Researcher: What are we starting with, and how does it sit?

The target, an ISAs1 family transposase from Allofrancisella inopinata, possibly a single domain: MSTKATASIFHHFEQVSDPRINRKKRHKLIDIFFMTITAVICGANNWVMIEEFCKSKEEWLNNILDLENGIPSHDTFGRVFAALNTQEFIECFNQWMKDI

The starting nanobody, numbered sequentially along its chain: QVQLQESGGGLVQAGGSLKLSCTASGLDLIFHIVGWFRQIARKKREFVASIYWYDGTTNYLDSVKGRFIISRDDAKNTLYLQMNSLKPEDTAVYYCAAVYASYGPLSLDNAKYWGQGTQVTVSS

In silico complex, binder last:
């Protein structure tokens, strides 16, 4: 996946509603999306593999996202995605794929 | 050591043109939004224009639309602001700024990196 296609994730997914309740969030929703999408494209197929991929690429991710709180746990990834509005996410994903 | 270095400011007659440059070092701008703010004397710093580096999407302050053109040169890691049809009210210190695209649109509140500013003075 090209650098340009990777960077376009920020524009395409910024509109997805954050399902988390009004508490201090350690990770931006868009960062969680970026990390998940890039990990899955590189072969991760479960939340533990996504966490492990992100930890192995933490320097690269921090240069792109400015991660103040490091890599989320696999539980964080899982809970956020379980609570998402699936239709919002799918619509953004389809549009992103059309444009790349 | 990220640095943003502005240049191109100066004195110009009303109706004239001026082109500002901002060169970035220590930062790969492809994942950033980069833009210009200005500070008119005795006023708070205000947004002027921005560009998403990766796709070239631009945003402008309404009062400069049609007169100012933001652009970038990826090979030189340099942002530009072409200012045309300049008016005395455009007199300000112009600042280059950048933010990670993951923070959303560039704003005074989220800008991560700033230049030192360059003075633009428009005389009648």
């Amino acid at each position: 996946m090209s650098t340009k296609a990777t960077a376009s994730i920020f524009h395409h997914f910024e509109q997805v509603s954050d399902p988390r309740i009004n508490r201090k969030k350690r990770h931006k929703l868009i960062d969680i999306f970026f990390m998940t999408i890039t990990a899955v494209i590189c072969g991760a197929n479960n939340w533990v593999m996504i966490e492990e991929f992100c930890k192995s690429k933490e320097e690269w991710l921090n240069n792109i996202l400015d991660l103040e709180n490091g890599i989320p746990s696999h539980d964080t990834f899982g809970r956020v995605f379980a609570a998402l509005n699936t239709q919002e996410f799918i619509e953004c994903f389809n549009q992103w794929m059309k444009d790349i | 050591q990220v640095q943003l270095q502005e240049s191109g400011g100066g004195l110009v007659q009303a109706g004239g043109s001026l082109k500002l440059s901002c060169t970035a070092s220590g930062l790969d701008l492809i994942f950033h939004i980069v833009g210009w703010f200005r500070q008119i004397a005795r006023k708070k710093r205000e947004f002027v224009a921005s560009i998403y580096w990766y796709d070239g999407t631009t945003n402008y302050l309404d009062s400069v639309k049609g007169r100012f053109i933001i652009s970038r040169d990826d090979a030189k890691n340099t942002l530009y602001l072409q200012m045309n049809s300049l008016k005395p009210e455009d007199t300000a210190v112009y600042y280059c700024a950048a933010v990670y695209a993951s923070y959303g649109p560039l704003s005074l509140d989220n800008a991560k990196y700033w230049g030192q500013g360059t003075q633009v003075t428009v005389s009648s």

Modeller: All structures and changes in binding here are computed, not measured. The binder lies against a largely helical surface. In CDR1, Ile30 touches target Thr3, and Phe31 meets target Thr3, Ala7 and Ile64. In CDR2, Tyr54 covers target Ala7, Ser8 and His11. In CDR3, Ala101 and Ser102 rest on target Phe10, Tyr100 lies along target Ile64, Leu65 and Asp66, and Tyr103 and Lys112 make polar bonds to that aspartate.

Researcher: What do Phe31 to Tyr and Tyr100 to Arg together do to affinity?

Modeller: They are predicted to reduce it sharply. One adds a hydroxyl beside target Ala7 and Ile64, and the other replaces a packing ring with a charged chain. No reliable binding arrangement emerges. The starting design remains our template, the best so far.

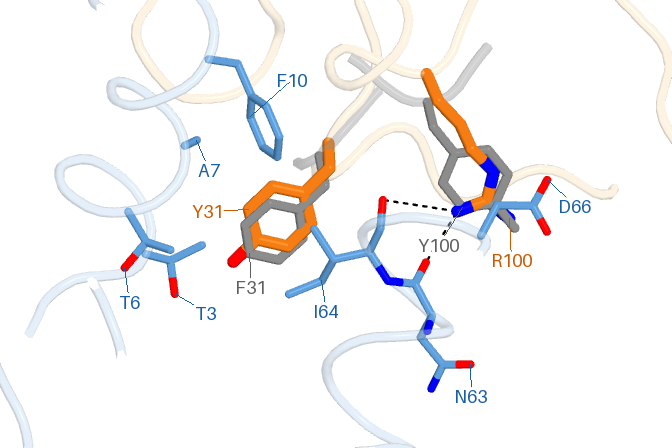
Phe31 to Tyr and Tyr100 to Arg near target Ala7, Ile64 and Asp66, with old side chains gray, new ones orange and target residues blue. Dashes in these pictures mark polar contacts in a single prediction; some don't hold up in repeat predictions, and the text doesn't count them.

Researcher: Would one anticipate weaker binding from Tyr100 to Arg alone?

Modeller: Yes, much weaker, again without a dependable placement. Target Asp66 offers an opposite charge, but arginine may fit poorly against the neighbouring Ile64 and Leu65. This mutation could account for the previous loss by itself.

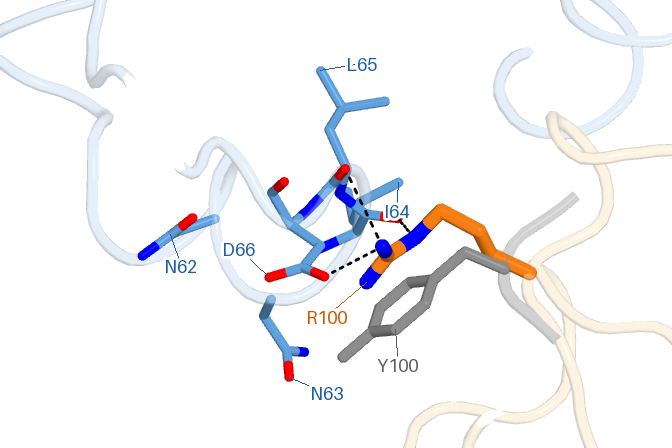
Tyr100 to Arg beside target Ile64, Leu65 and Asp66.

Researcher: Should I worry about Tyr103 to Lys?

Modeller: Yes, binding is predicted to worsen. Tyrosine both packs against target Asp66 and hydrogen-bonds to it. Lysine bonds to the backbone of target Leu65 and Asp66 but forms no salt bridge, and the lost packing may be the cost.

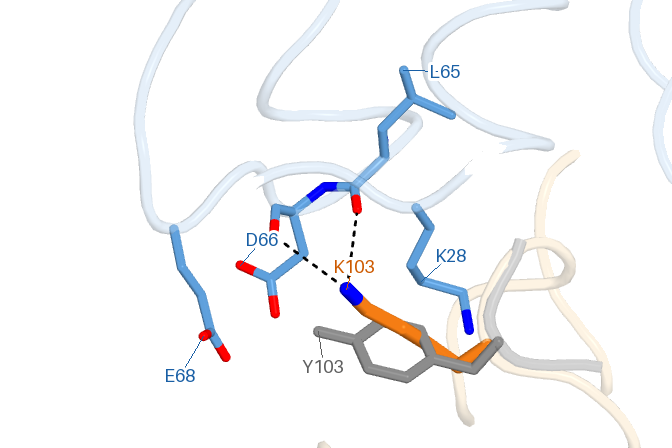
Tyr103 to Lys near target Leu65 and Asp66.

Researcher: Would Tyr52 to Glu with Tyr54 to Asp hurt the binder's grip?

Modeller: Yes, the expected grip is far weaker, and the binder's position becomes uncertain. Tyr52 only grazes target His11, whereas Tyr54 covers the helix. Carboxylates are costly to shield from water and probably replace that cover poorly, though their effects cannot be separated.

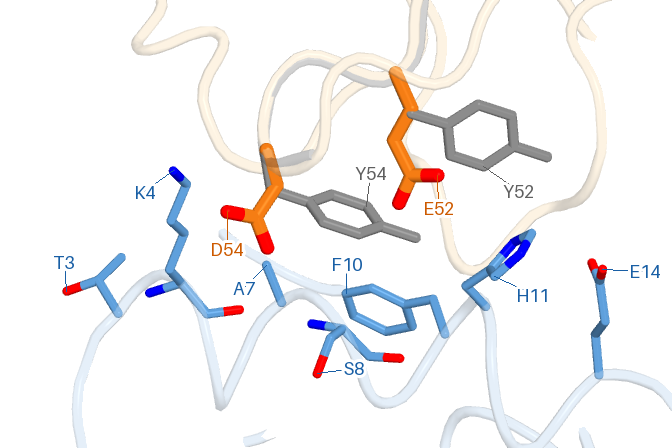
Tyr52 to Glu and Tyr54 to Asp, overlaid on the template's pose near target Ala7, Ser8 and His11.

Researcher: Tell me if Asp55 to Gln compromises binding.

Modeller: It does, severely, in the prediction, leaving no trustworthy pose. Asp55 merely brushes target His11, so its contacts don't explain the loss.

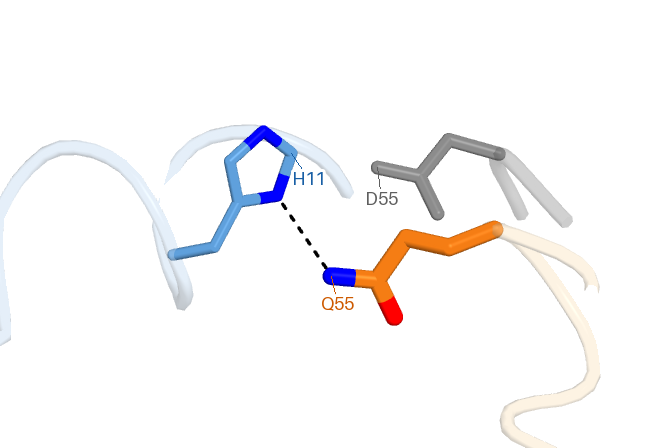
Asp55 to Gln near target His11.

Researcher: Does a candidate with Ser102 to Arg and Asp109 to Glu bind more or less avidly?

Modeller: Far less avidly, as modelled, with no convincing placement. Ser102 sits against target Phe10, where arginine may lack room. Asp109 has no lasting target contact, but its mutation could still contribute.

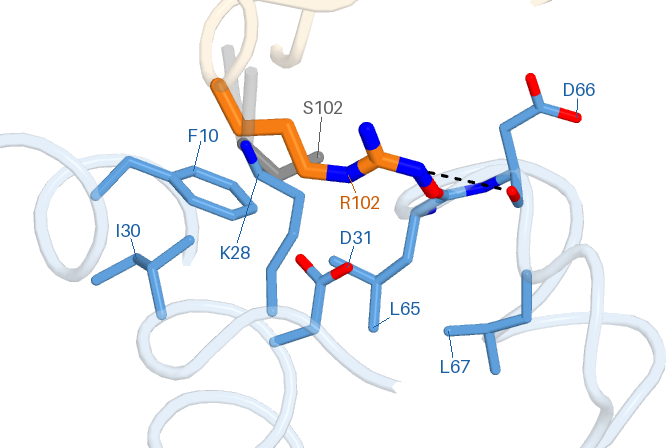
Ser102 to Arg near target Phe10, Lys28 and Asp31.

Researcher: What do Tyr54 to Thr and Tyr103 to Arg do to affinity?

Modeller: Predicted affinity falls steeply, and the pose is unresolved. The pair removes the rings lying on the target's Ala7 helix and on its Asp66, so either could be responsible. The template is still the starting design.

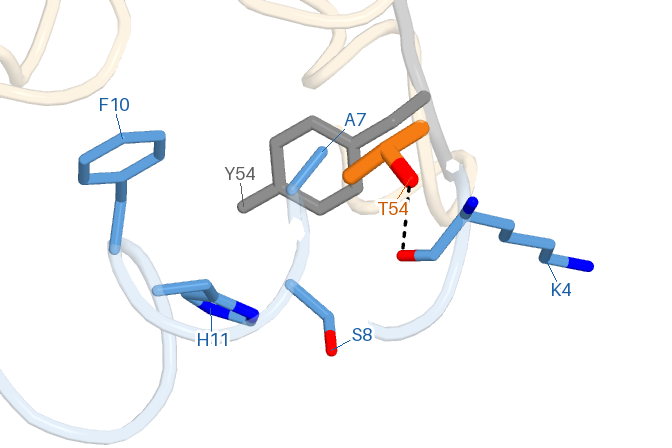
Tyr54 to Thr beside target Ala7, Ser8 and His11.

Researcher: Would one anticipate weaker binding from Ile30 to Asp with Tyr100 to Thr?

Modeller: No, one would anticipate better binding. Asp30 keeps the contact with target Thr3 and adds packing and a salt bridge with target Lys4. Thr100 trades tyrosine's broad packing for a hydrogen bond to the target's Ile64 backbone. Phe31 now reaches target Phe10 and Phe34, and Tyr54 reaches Lys4, suggesting a closer fit. Neither mutation can take sole credit, and both enter the template.

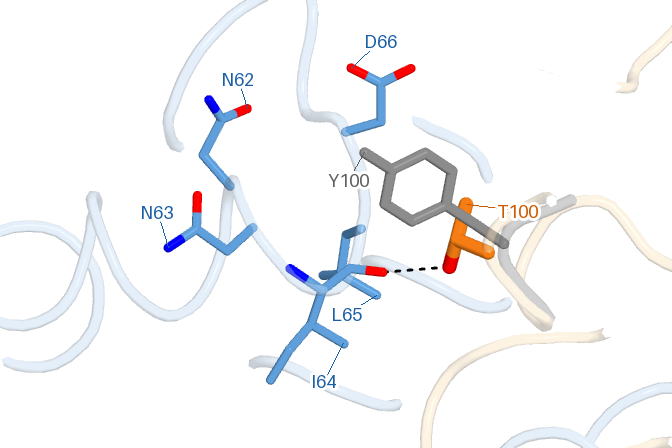
Tyr100 to Thr beside target Asn63, Ile64 and Leu65.

Researcher: Is Tyr54 to Ile cause for concern?

Modeller: Yes, binding is predicted to worsen greatly. Isoleucine keeps target Lys4 and Ala7 but loses Ser8 and His11. Other CDR2 residues pick up His11, yet Asp30 loses its salt bridge and Phe31 leaves target Phe10. The ring's breadth seems to matter beyond its hydrophobicity.

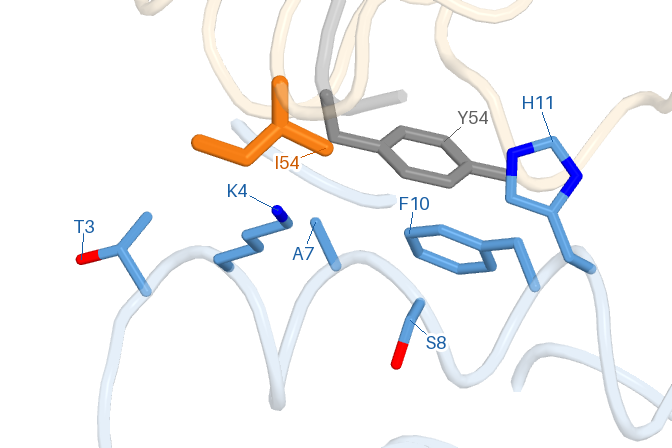
Tyr54 to Ile near target Lys4, Ala7, Ser8 and His11.

Researcher: Would Lys112 to Asn hurt the grip?

Modeller: Yes, it is expected to weaken it. Lysine packs against target Asp66 and pairs with its charge. The shorter, neutral asparagine offers only a hydrogen bond, apparently a poorer substitute.

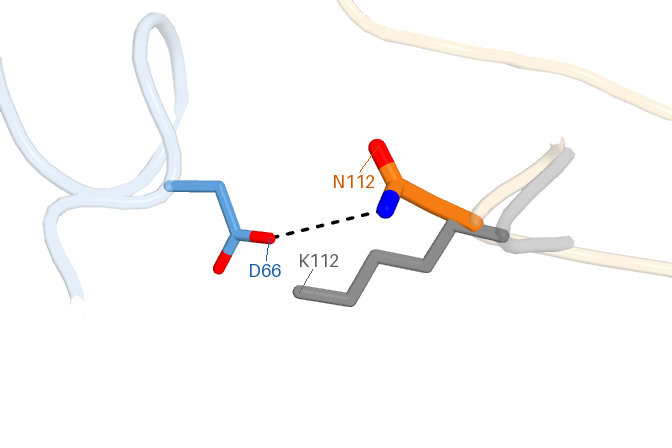
Lys112 to Asn beside target Asp66.

Researcher: Tell me whether Ala101 to Leu compromises binding.

Modeller: It doesn't; it strengthens predicted binding. Alanine touches target Phe10, while leucine spans both Phe10 and Ala7, plausibly filling spare hydrophobic space. Ser102 gains packing on target Leu65, Tyr103 bonds to the Asp66 backbone, and Thr100 swaps its hydrogen bond for packing on Ile64. Leu101 joins the template.

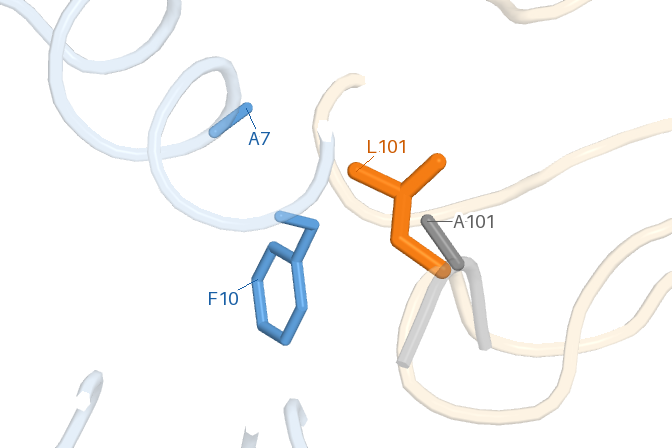
Ala101 to Leu against target Ala7 and Phe10.

Researcher: Does the Thr100 to Gly candidate bind more or less avidly?

Modeller: About equally, by prediction. Glycine gives up the packing on target Ile64, and some polar contacts elsewhere go too, so threonine's side chain looks dispensable. With no gain, the template keeps Thr100.

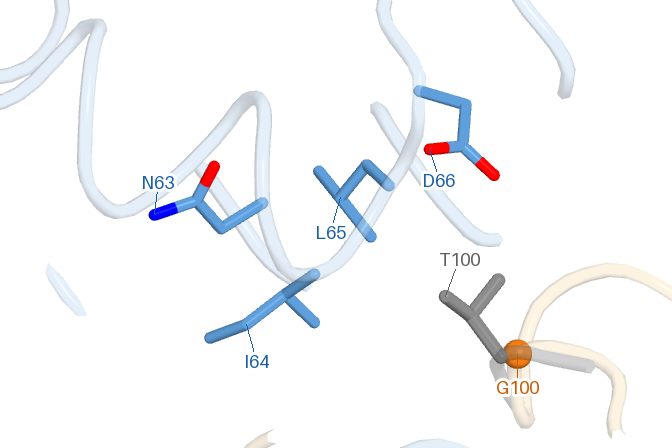
Thr100 to Gly near target Ile64 and Leu65.

Researcher: What does Phe31 to His do to affinity?

Modeller: It lowers predicted affinity. Histidine hydrogen-bonds to target Thr6 and the Ala7 backbone but loses the packing on target Phe10 and Phe34. Polar bonds seem not to repay the lost aromatic contact.

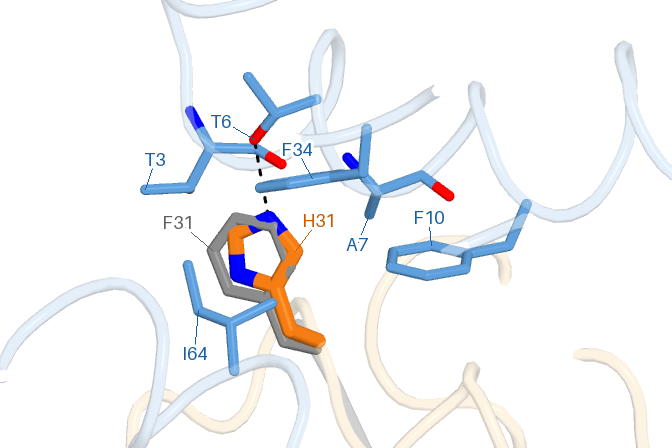
Phe31 to His among target Thr6, Ala7, Phe10 and Phe34.

Researcher: Would one anticipate weaker binding from His32 to Phe with Thr57 to Ser?

Modeller: No, better binding is anticipated. Either ring at 32 only skims target Asn63, and neither residue at 57 holds a steady contact. Thr100 regains its bond to the target's Ile64 backbone, but the mutated residues' own contacts don't explain the gain. Both mutations carry forward.

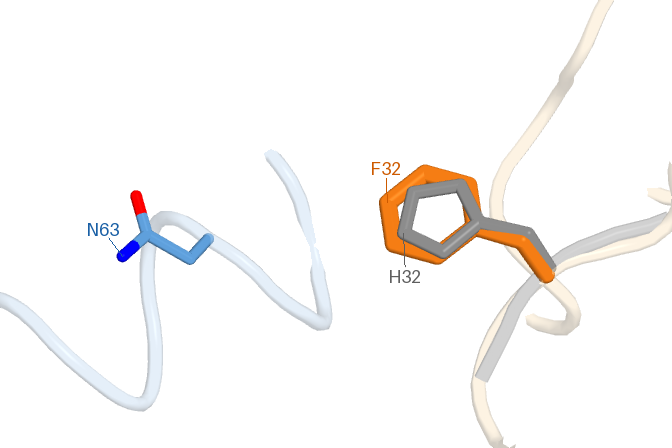
His32 to Phe near target Asn63.

Researcher: Should I worry about Phe31 to Val with Thr100 to Tyr?

Modeller: Yes, predicted binding is far worse. Valine keeps only target Ile64, giving up Thr3, Thr6, Ala7 and Phe34. Tyr100 lies along the target's Ile64 to Asp66 stretch again, without threonine's backbone bond, and Asp30 loses its salt bridge. The binder's hold on the first helix seems to loosen, through either mutation or both.

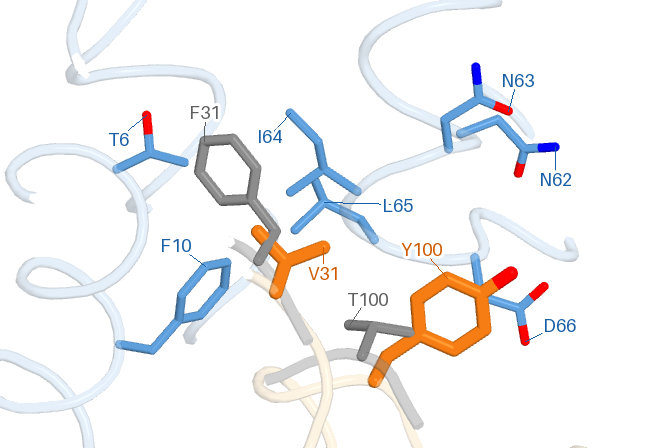
Phe31 to Val and Thr100 to Tyr near target Thr6, Ile64 and Asp66.

Researcher: Would Phe31 to Tyr with Tyr54 to Leu hurt the grip?

Modeller: Yes, the modelled grip weakens greatly. Tyr31 keeps most of its packing and hydrogen-bonds to target Thr6, while Leu54 touches the same target Lys4, Ala7 and Ser8 as tyrosine. Asp30 and Leu101 lose some packing, but the contacts hardly explain so large a drop.

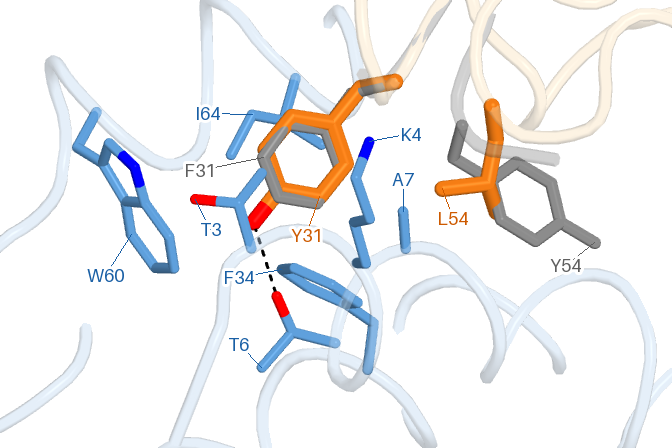
Phe31 to Tyr and Tyr54 to Leu near target Lys4, Thr6, Ala7 and Phe34.

Researcher: Tell me if Leu101 to Ile with Tyr103 to Leu compromises binding.

Modeller: No, predicted binding is about the same. Ile101 keeps target Phe10 but loses Ala7. Leu103 still packs on target Asp66 without the hydrogen bond, and Phe31 gains target Trp60. Hydrophobic packing may suffice at both positions. The template stays unchanged.

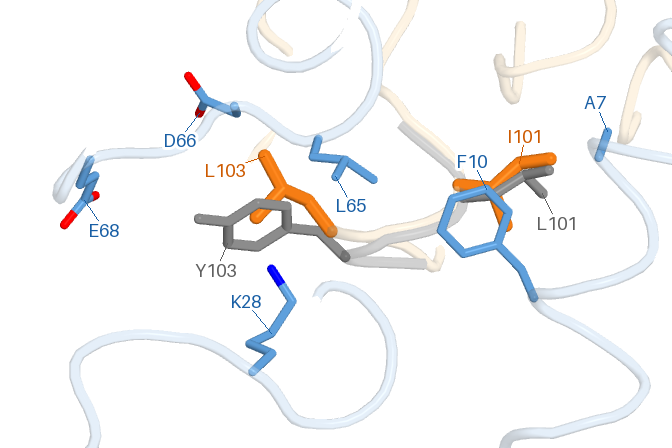
Leu101 to Ile and Tyr103 to Leu near target Ala7, Phe10 and Asp66.

Researcher: Which design comes out best?

Modeller: The one carrying Ile30 to Asp, His32 to Phe, Thr57 to Ser, Tyr100 to Thr and Ala101 to Leu. Its interface is confidently modelled, and it is predicted to bind far better than the start.

Its sequence: QVQLQESGGGLVQAGGSLKLSCTASGLDLDFFIVGWFRQIARKKREFVASIYWYDGSTNYLDSVKGRFIISRDDAKNTLYLQMNSLKPEDTAVYYCAAVTLSYGPLSLDNAKYWGQGTQVTVSS

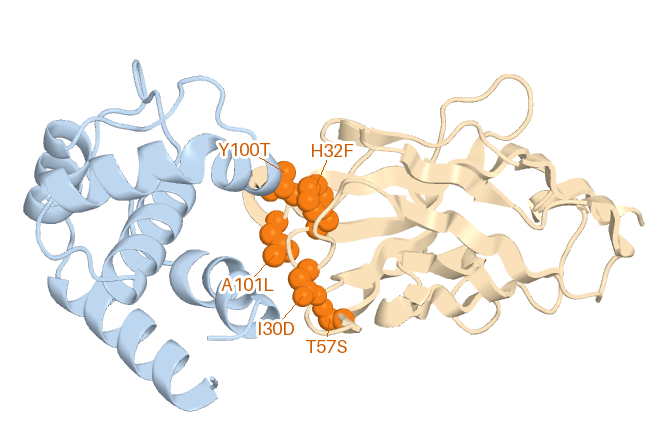
The final complex, with the target pale blue, the binder pale orange and side chains that differ from the start as orange spheres.

Researcher: So what does this target want from a binder?

Modeller: The predictions favor hydrophobic cover over target Ala7, Phe10, Phe34 and Ile64, supplied by Phe31 and a leucine-sized residue at 101, with Tyr54's broad ring along the first helix. At the edges they favor complementary charge: Lys112 against target Asp66 and probably Asp30 against target Lys4, which framework Asp74 also pairs with.

Position 100 does well with a small residue, and 103 seems to need one that packs on target Asp66. Ser102, which hydrogen-bonds to target Lys28 and Asp31 in the final design, is worth keeping, as are Phe32, Ser57 and Asp55, though their roles are unclear.

The predictions argue against arginine at 100, lysine at 103, histidine at 31, isoleucine at 54 and a neutral amide at 55 or 112. Every candidate that replaces Phe31 or Tyr54 fares worse, even when it adds hydrogen bonds.